# Nanobody Design Against a TIGR04076 Family Protein

The target is a TIGR04076 family protein from Chloroflexota.

Target sequence: MARFNDVEIIVDSVMKNECPRGYKVGDRWFVKGGNTPRTEICASAYNSIAPALRVLCMGGKHPWDTEDGSTLAMCPDSNVGLIFKLKKVEAE

Starting nanobody, numbered sequentially rather than by an antibody scheme: EVQLVESGGGLVQAGGSLRLSCVASGIDSISYFMAWYRQPPGNERDWVATIHIHGTYYADSVKGRFTVSRDNAKNTLYLQMNSLEPEDTATYYCWDVRRKIWGQGTLVTVSS

Predicted structure:
Amino acid sequence: MARFNDVEIIVDSVMKNECPRGYKVGDRWFVKGGNTPRTEICASAYNSIAPALRVLCMGGKHPWDTEDGSTLAMCPDSNVGLIFKLKKVEAE
Amino acid sequence: EVQLVESGGGLVQAGGSLRLSCVASGIDSISYFMAWYRQPPGNERDWVATIHIHGTYYADSVKGRFTVSRDNAKNTLYLQMNSLEPEDTATYYCWDVRRKIWGQGTLVTVSS
Repeated sequence: MARFNDVEIIVDSVMKNECPRGYKVGDRWFVKGGNTPRTEICASAYNSIAPALRVLCMGGKHPWDTEDGSTLAMCPDSNVGLIFKLKKVEAE
Repeated sequence: EVQLVESGGGLVQAGGSLRLSCVASGIDSISYFMAWYRQPPGNERDWVATIHIHGTYYADSVKGRFTVSRDNAKNTLYLQMNSLEPEDTATYYCWDVRRKIWGQGTLVTVSS
């Protein structure tokens, strides 16, 4: 099988209140080789986005993904509403 | 061109119910990631509810009273609002989270 795709996790938007952990639009994490993110990420947020992330890491796409191959996922904290964009990255 | 049009707003007495609709045009199907916001008179736009492919999420102030849903055959997003309170008075907007498109809004007034 082919190796895993690298994926970038990006804070896309915040729907209600500022994130208590201080995450802001444009903050990003890099996932290499199907591993966990290379830098620390909130465990609750990661648990929420992990299924979508894994699909992209394995070279798949969700039926609802757009032409750019990215997908959106929401943090479980409904008082914050942090939205992550997950997208495959080009190899260096 | 994608457009969102809300409807179903109006005047209702406290304790009553309304169902808002948001119809998408210019696309084959409503986006998988949609939200409802509301703007009370003289206040900022505030998040109400979100629907994603895997679930629904609600602001604490509306949990148990409001239900977001979709009908893909009609390209329509719904917000069922029950047990309405005067504090729910606002213009309600649907929001396409991915495309970053607002609808025009529909006014809901809840009288005591």

Every structure and binding outcome here comes from computation, not measurement.

## The loops facing target M74 and W64

The starting binder has no reliable pose, so its CDR2 residue Y57 has no known partners. Does Y57→M weaken the interaction?

Prediction: No, it tightens, and this design becomes the current lead. M57 lies against target M74, P76 and S78, where a flexible, nonpolar chain probably fits more easily than a rigid ring.

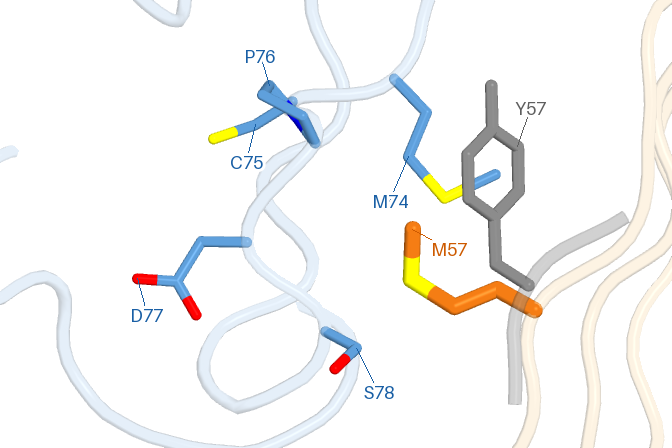
Y57→M beside target M74, P76 and S78, with the old side chain gray, the new one orange and target residues blue. Throughout, dashed lines are the polar contacts of just the one model drawn; the text counts only contacts that most of the models share.

In CDR1, binder Y32 rests on target W64 and hydrogen-bonds to the target's L72 backbone. How would you describe the impact of Y32→N?

Prediction: Negative, most likely. The binder no longer docks convincingly, perhaps because this lead depends on tyrosine's broad contact with the tryptophan.

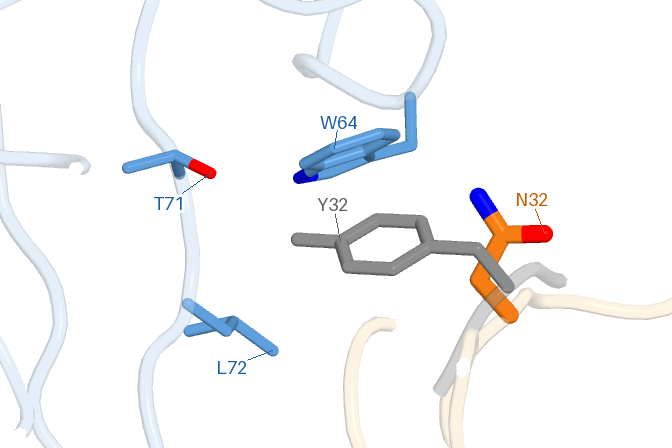
Y32→N near target W64 and L72.

Binder Y32 has those same partners, G55 has no steady one, and R98 touches target T66 and L72. Does a design with Y32→N, G55→R and R98→N bind less or more avidly than the current lead?

Prediction: About equally, so the lead stays. The pose shifts, N32 and N98 meet target W64, and R55 hydrogen-bonds to the backbone of target M74 and C75. Something in this combination appears to offset the cost of N32.

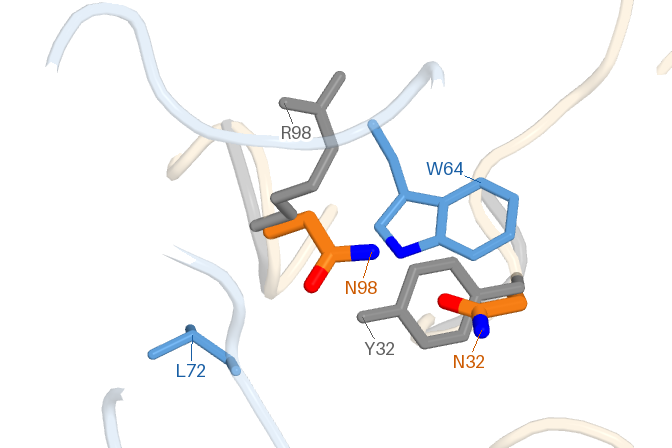
R98→N and Y32→N near target W64 and L72, with the old binder laid onto the new pose.

Binder F33 covers target L72, M74 and I83, Y58 grazes target S78, and K100 forms a salt bridge with target D12. Do F33→W, Y58→I and K100→T damage the interface?

Prediction: Yes, binding likely suffers badly. No dependable pose remains. Crowding by tryptophan and loss of the salt bridge are both plausible causes.

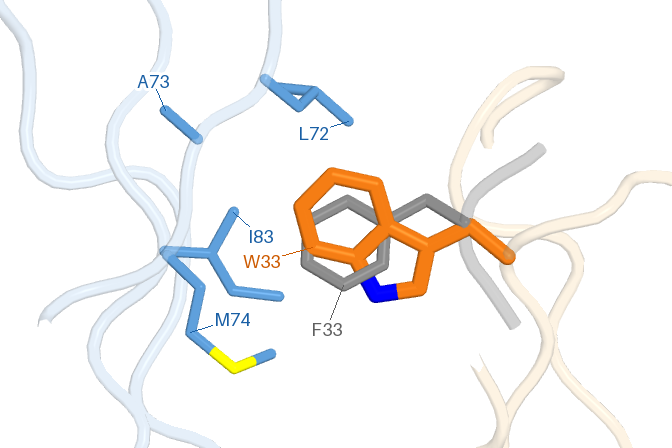
F33→W near target L72, M74 and I83.

Binder I53 touches target W64, while M57 contacts target M74, P76 and S78. Do I53→V and M57→Y weaken the interaction?

Prediction: No, it is essentially unaffected, and the lead is unchanged. V53 still reaches target W64, while Y57 keeps only target M74. These contacts do not explain why restoring tyrosine costs nothing here.

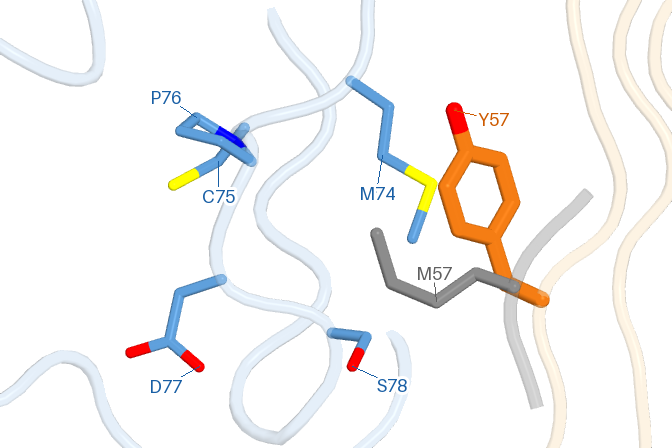
M57→Y beside target M74, P76 and S78.

## The nonpolar patch around target L72 and I83

Binder A35 brushes target M15, T50 meets target M74, and V97 meets target I83. What is the impact of A35→I, T50→W and V97→Y?

Prediction: Negative, most likely. The docking becomes uncertain. All three substitutions add bulk, which may be more than this surface can accommodate.

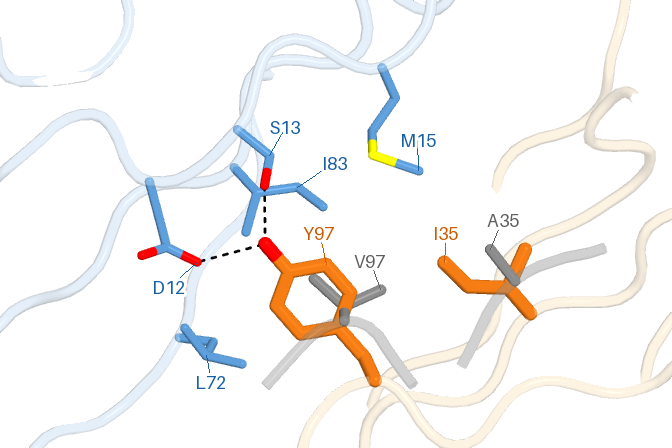
V97→Y and A35→I near target M15, L72 and I83.

Binder Y32 engages target W64 and L72, M57 sits by target M74, P76 and S78, and V97 touches target I83. With Y32→L, M57→Q and V97→A, is binding less or more avid?

Prediction: Far less avid. The binder finds no clear placement. Losing a ring, adding polarity and shortening a side chain could each erode nonpolar contact, but their effects cannot be separated.

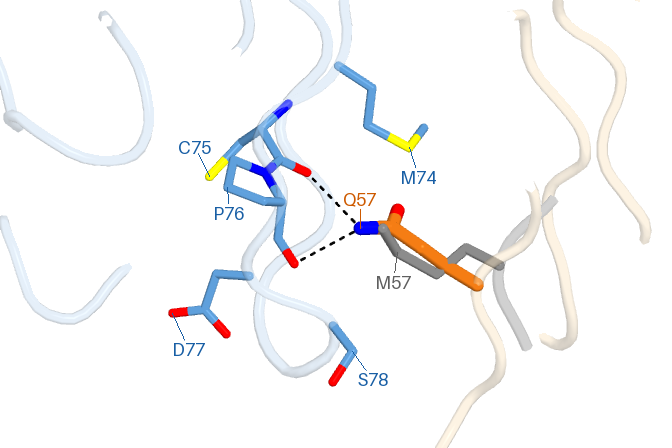
M57→Q beside target M74, P76 and S78.

Consider binder Y32 alone, with its ring on target W64 and its hydrogen bond to target L72. Does Y32→K damage the interface?

Prediction: Yes, binding likely suffers severely. No reliable pose emerges. As with asparagine, this lead seems to miss the aromatic ring.

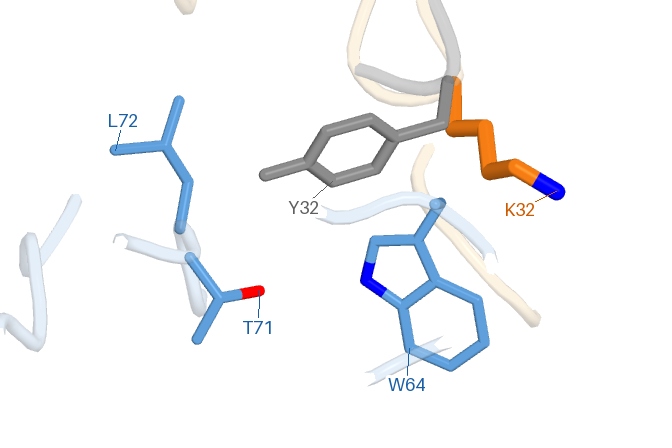
Y32→K near target W64 and L72, with the variant laid onto the earlier design's pose.

Binder D28 and G55 have no steady partners, while F33 covers target L72, M74 and I83. Do D28→K, F33→T and G55→R weaken the interaction?

Prediction: No, it tightens greatly, and all three carry forward in a new lead. K28 makes no steady contact, and T33 touches only target L72. R55 lies along target M74 and P76 and hydrogen-bonds to the backbone from M74 through P76. Arginine's reach and hydrogen-bond donors suit exposed carbonyls, making it a plausible anchor, though no substitution here is tested alone.

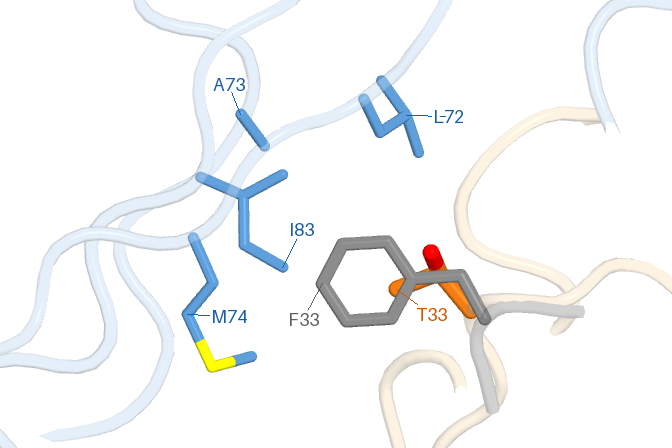
F33→T near target L72, M74 and I83.

In the current lead, binder Y32 still touches target W64 but lacks its hydrogen bond to target L72. How would you describe the impact of Y32→N now?

Prediction: Negligible, most likely, so Y32 stays. N32 contacts target W64 and hydrogen-bonds to the target's L72 backbone. A substitution that hurt earlier is tolerated, perhaps because other contacts now hold the pose.

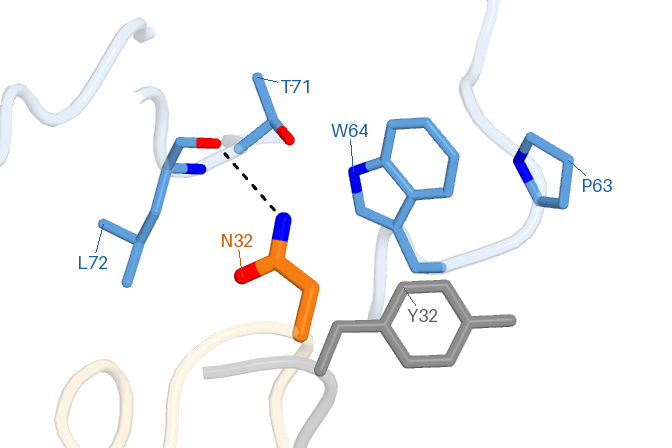
Y32→N near target W64 and L72.

Binder V97, in CDR3, now rests on target L72. Does the V97→I design bind less or more avidly?

Prediction: About equally, and V97 is retained. I97 also reaches target M15 and I83, so an extra methylene seems to fit, but the wider contact brings no evident benefit.

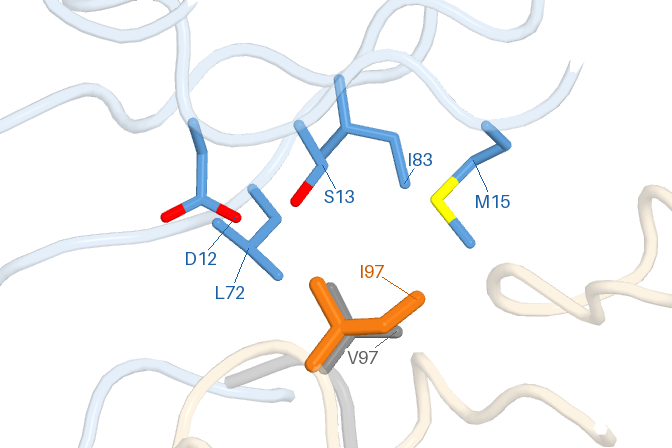
V97→I near target M15, L72 and I83.

## CDR2 along the target's L72 to S78 stretch

Binder Y32 touches target W64, T50 skims target M15 and M74, and H52 lies on target L72 and M74. Do Y32→R, T50→I and H52→I damage the interface?

Prediction: Yes, binding likely suffers heavily. R32 keeps target W64, I50 presses on target M15, M74 and I83, and I52 adds target A73. However, binder R55 loses its packing on target M74 and P76 and its hydrogen bond to P76. The branched chains may gain local contact by displacing a more valuable neighbor.

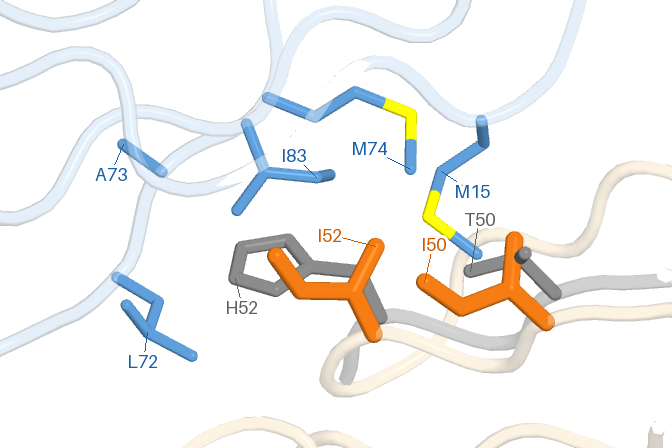
H52→I and T50→I near target M15, L72, A73, M74 and I83.

Binder M57 now nestles among target K16, M74, S78 and G81. Does M57→Y weaken the interaction?

Prediction: Yes, it does. Y57 keeps only target M74, and binder R55 loses its hydrogen bonds to the backbone of target M74 and C75. The stiff ring probably interferes with the nearby arginine.

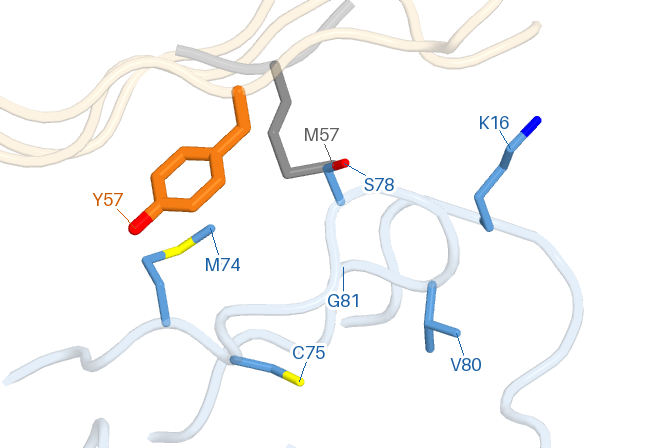
M57→Y near target K16, M74, S78 and G81.

Binder H52 contacts target L72 and M74, R55 holds the target backbone from M74 to P76, and R99 pairs with target E67. What is the impact of H52→R, R55→N and R99→K?

Prediction: Strongly negative, most likely. The complex has no trustworthy pose. Asparagine may be too short to replace arginine's hydrogen bonds, though either other substitution could contribute.

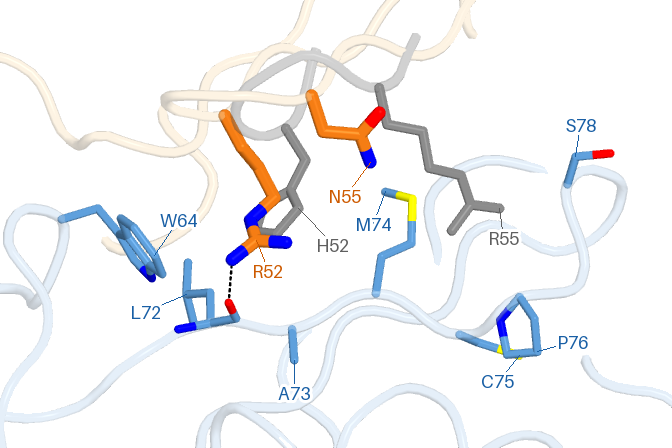
R55→N and H52→R near target L72, M74, C75 and P76.

## The acidic rim and target M15

Binder R99 forms a salt bridge with target E67, while K100 forms one with target D12 and hydrogen-bonds to target S13. With R99→Y and K100→G, is binding less or more avid?

Prediction: Far less avid. The binder has no settled placement. Both substitutions remove a positive charge opposite an acidic residue, suggesting that at least one of these pairings matters.

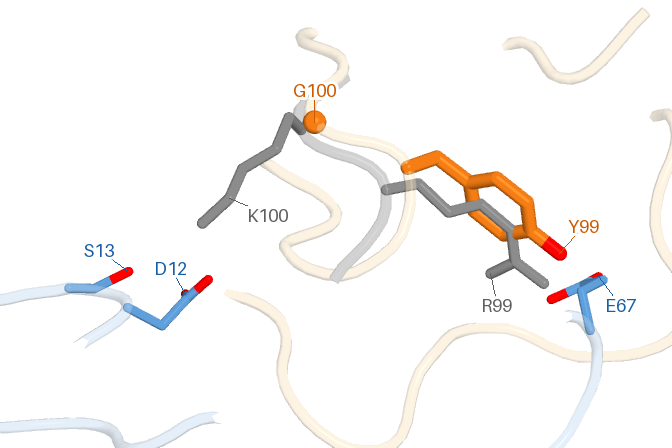
K100→G and R99→Y near target D12, S13 and E67, with the variant laid onto the earlier design's pose.

Binder Y32 rests on target W64, while R98 hydrogen-bonds to target T66 and forms salt bridges with target E67 and D68. Do Y32→R and R98→K damage the interface?

Prediction: No, they likely benefit binding, and both enter the lead. R32 stays on target W64, possibly through a cation–π interaction. K98 pairs with target D65 and D68, hydrogen-bonds to the target's S70 backbone and touches target L72. More positive charge may suit this acidic loop, but the credit belongs to the pair.

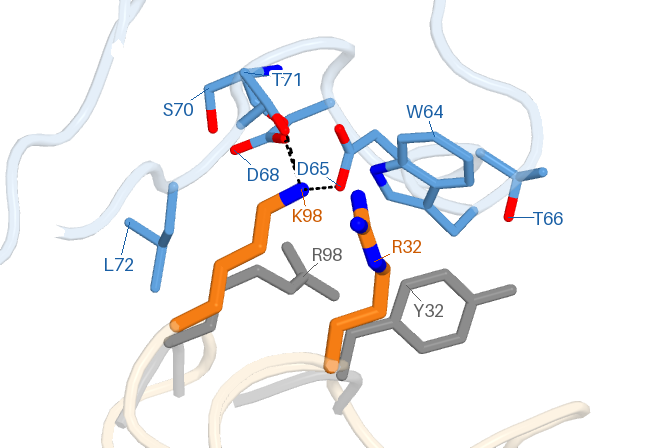
R98→K and Y32→R near target W64, D65, D68, S70 and L72.

Binder A35 makes only glancing contact with target M15. Does A35→L weaken the interaction?

Prediction: Yes, drastically, and A35 stays. The pose becomes unreliable, as it did in the design containing I35. There is probably little room here, either against the target or within the nanobody.

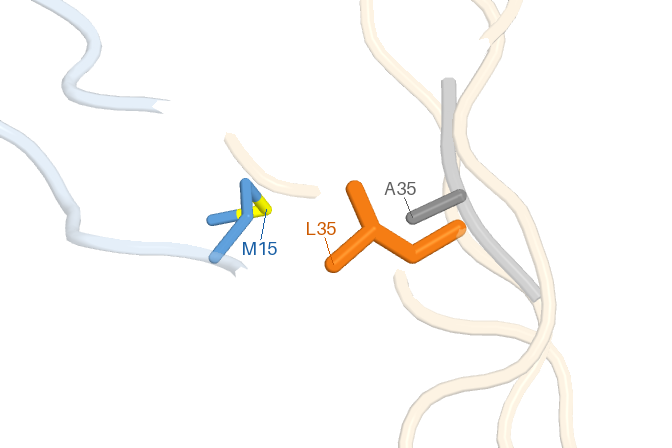
A35→L near target M15.

## What the target wants

The best design carries D28→K, Y32→R, F33→T, G55→R, Y57→M and R98→K. It is predicted to bind far better than the start, with moderate confidence in its interface.

Final sequence: EVQLVESGGGLVQAGGSLRLSCVASGIKSISRTMAWYRQPPGNERDWVATIHIHRTMYADSVKGRFTVSRDNAKNTLYLQMNSLEPEDTATYYCWDVKRKIWGQGTLVTVSS

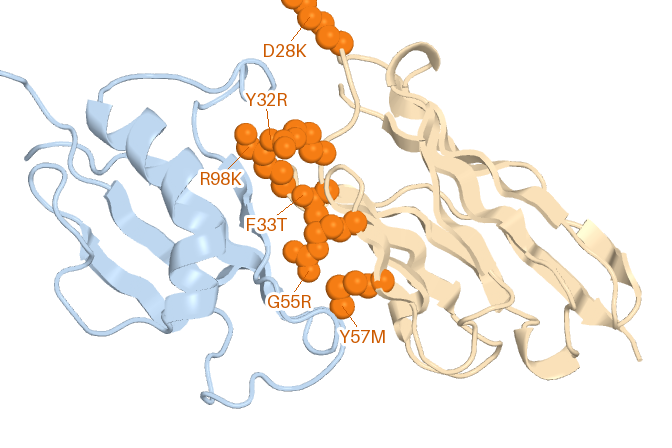
The final complex, with the target pale blue, the binder pale orange and side chains that differ from the start as orange spheres.

The predictions favor a long hydrogen-bond donor, binder R55, against the target backbone from M74 to P76, with flexible, nonpolar M57 beside it. They also favor positive charges in CDR3: binder K98 facing target D65 and D68, R99 facing target E67, and K100 facing target D12.

Between these regions, modest side chains appear sufficient, with binder T33 and V97 on target L72, T50 on target M15, and H52 on target A73 and M74. Binder position 32 covers target W64, and what it tolerates depends on the rest of the design. Framework residues Y37, W47 and D60 complete the modelled interface around target M15 and K16, although none is varied here.

The predictions argue against bulk at binder position 35 and a ring at 57 beside R55. Less certainly, since these substitutions come in groups, they disfavor enlarging 33 or 50, replacing H52 or R55, and stripping the charges from 99 and 100.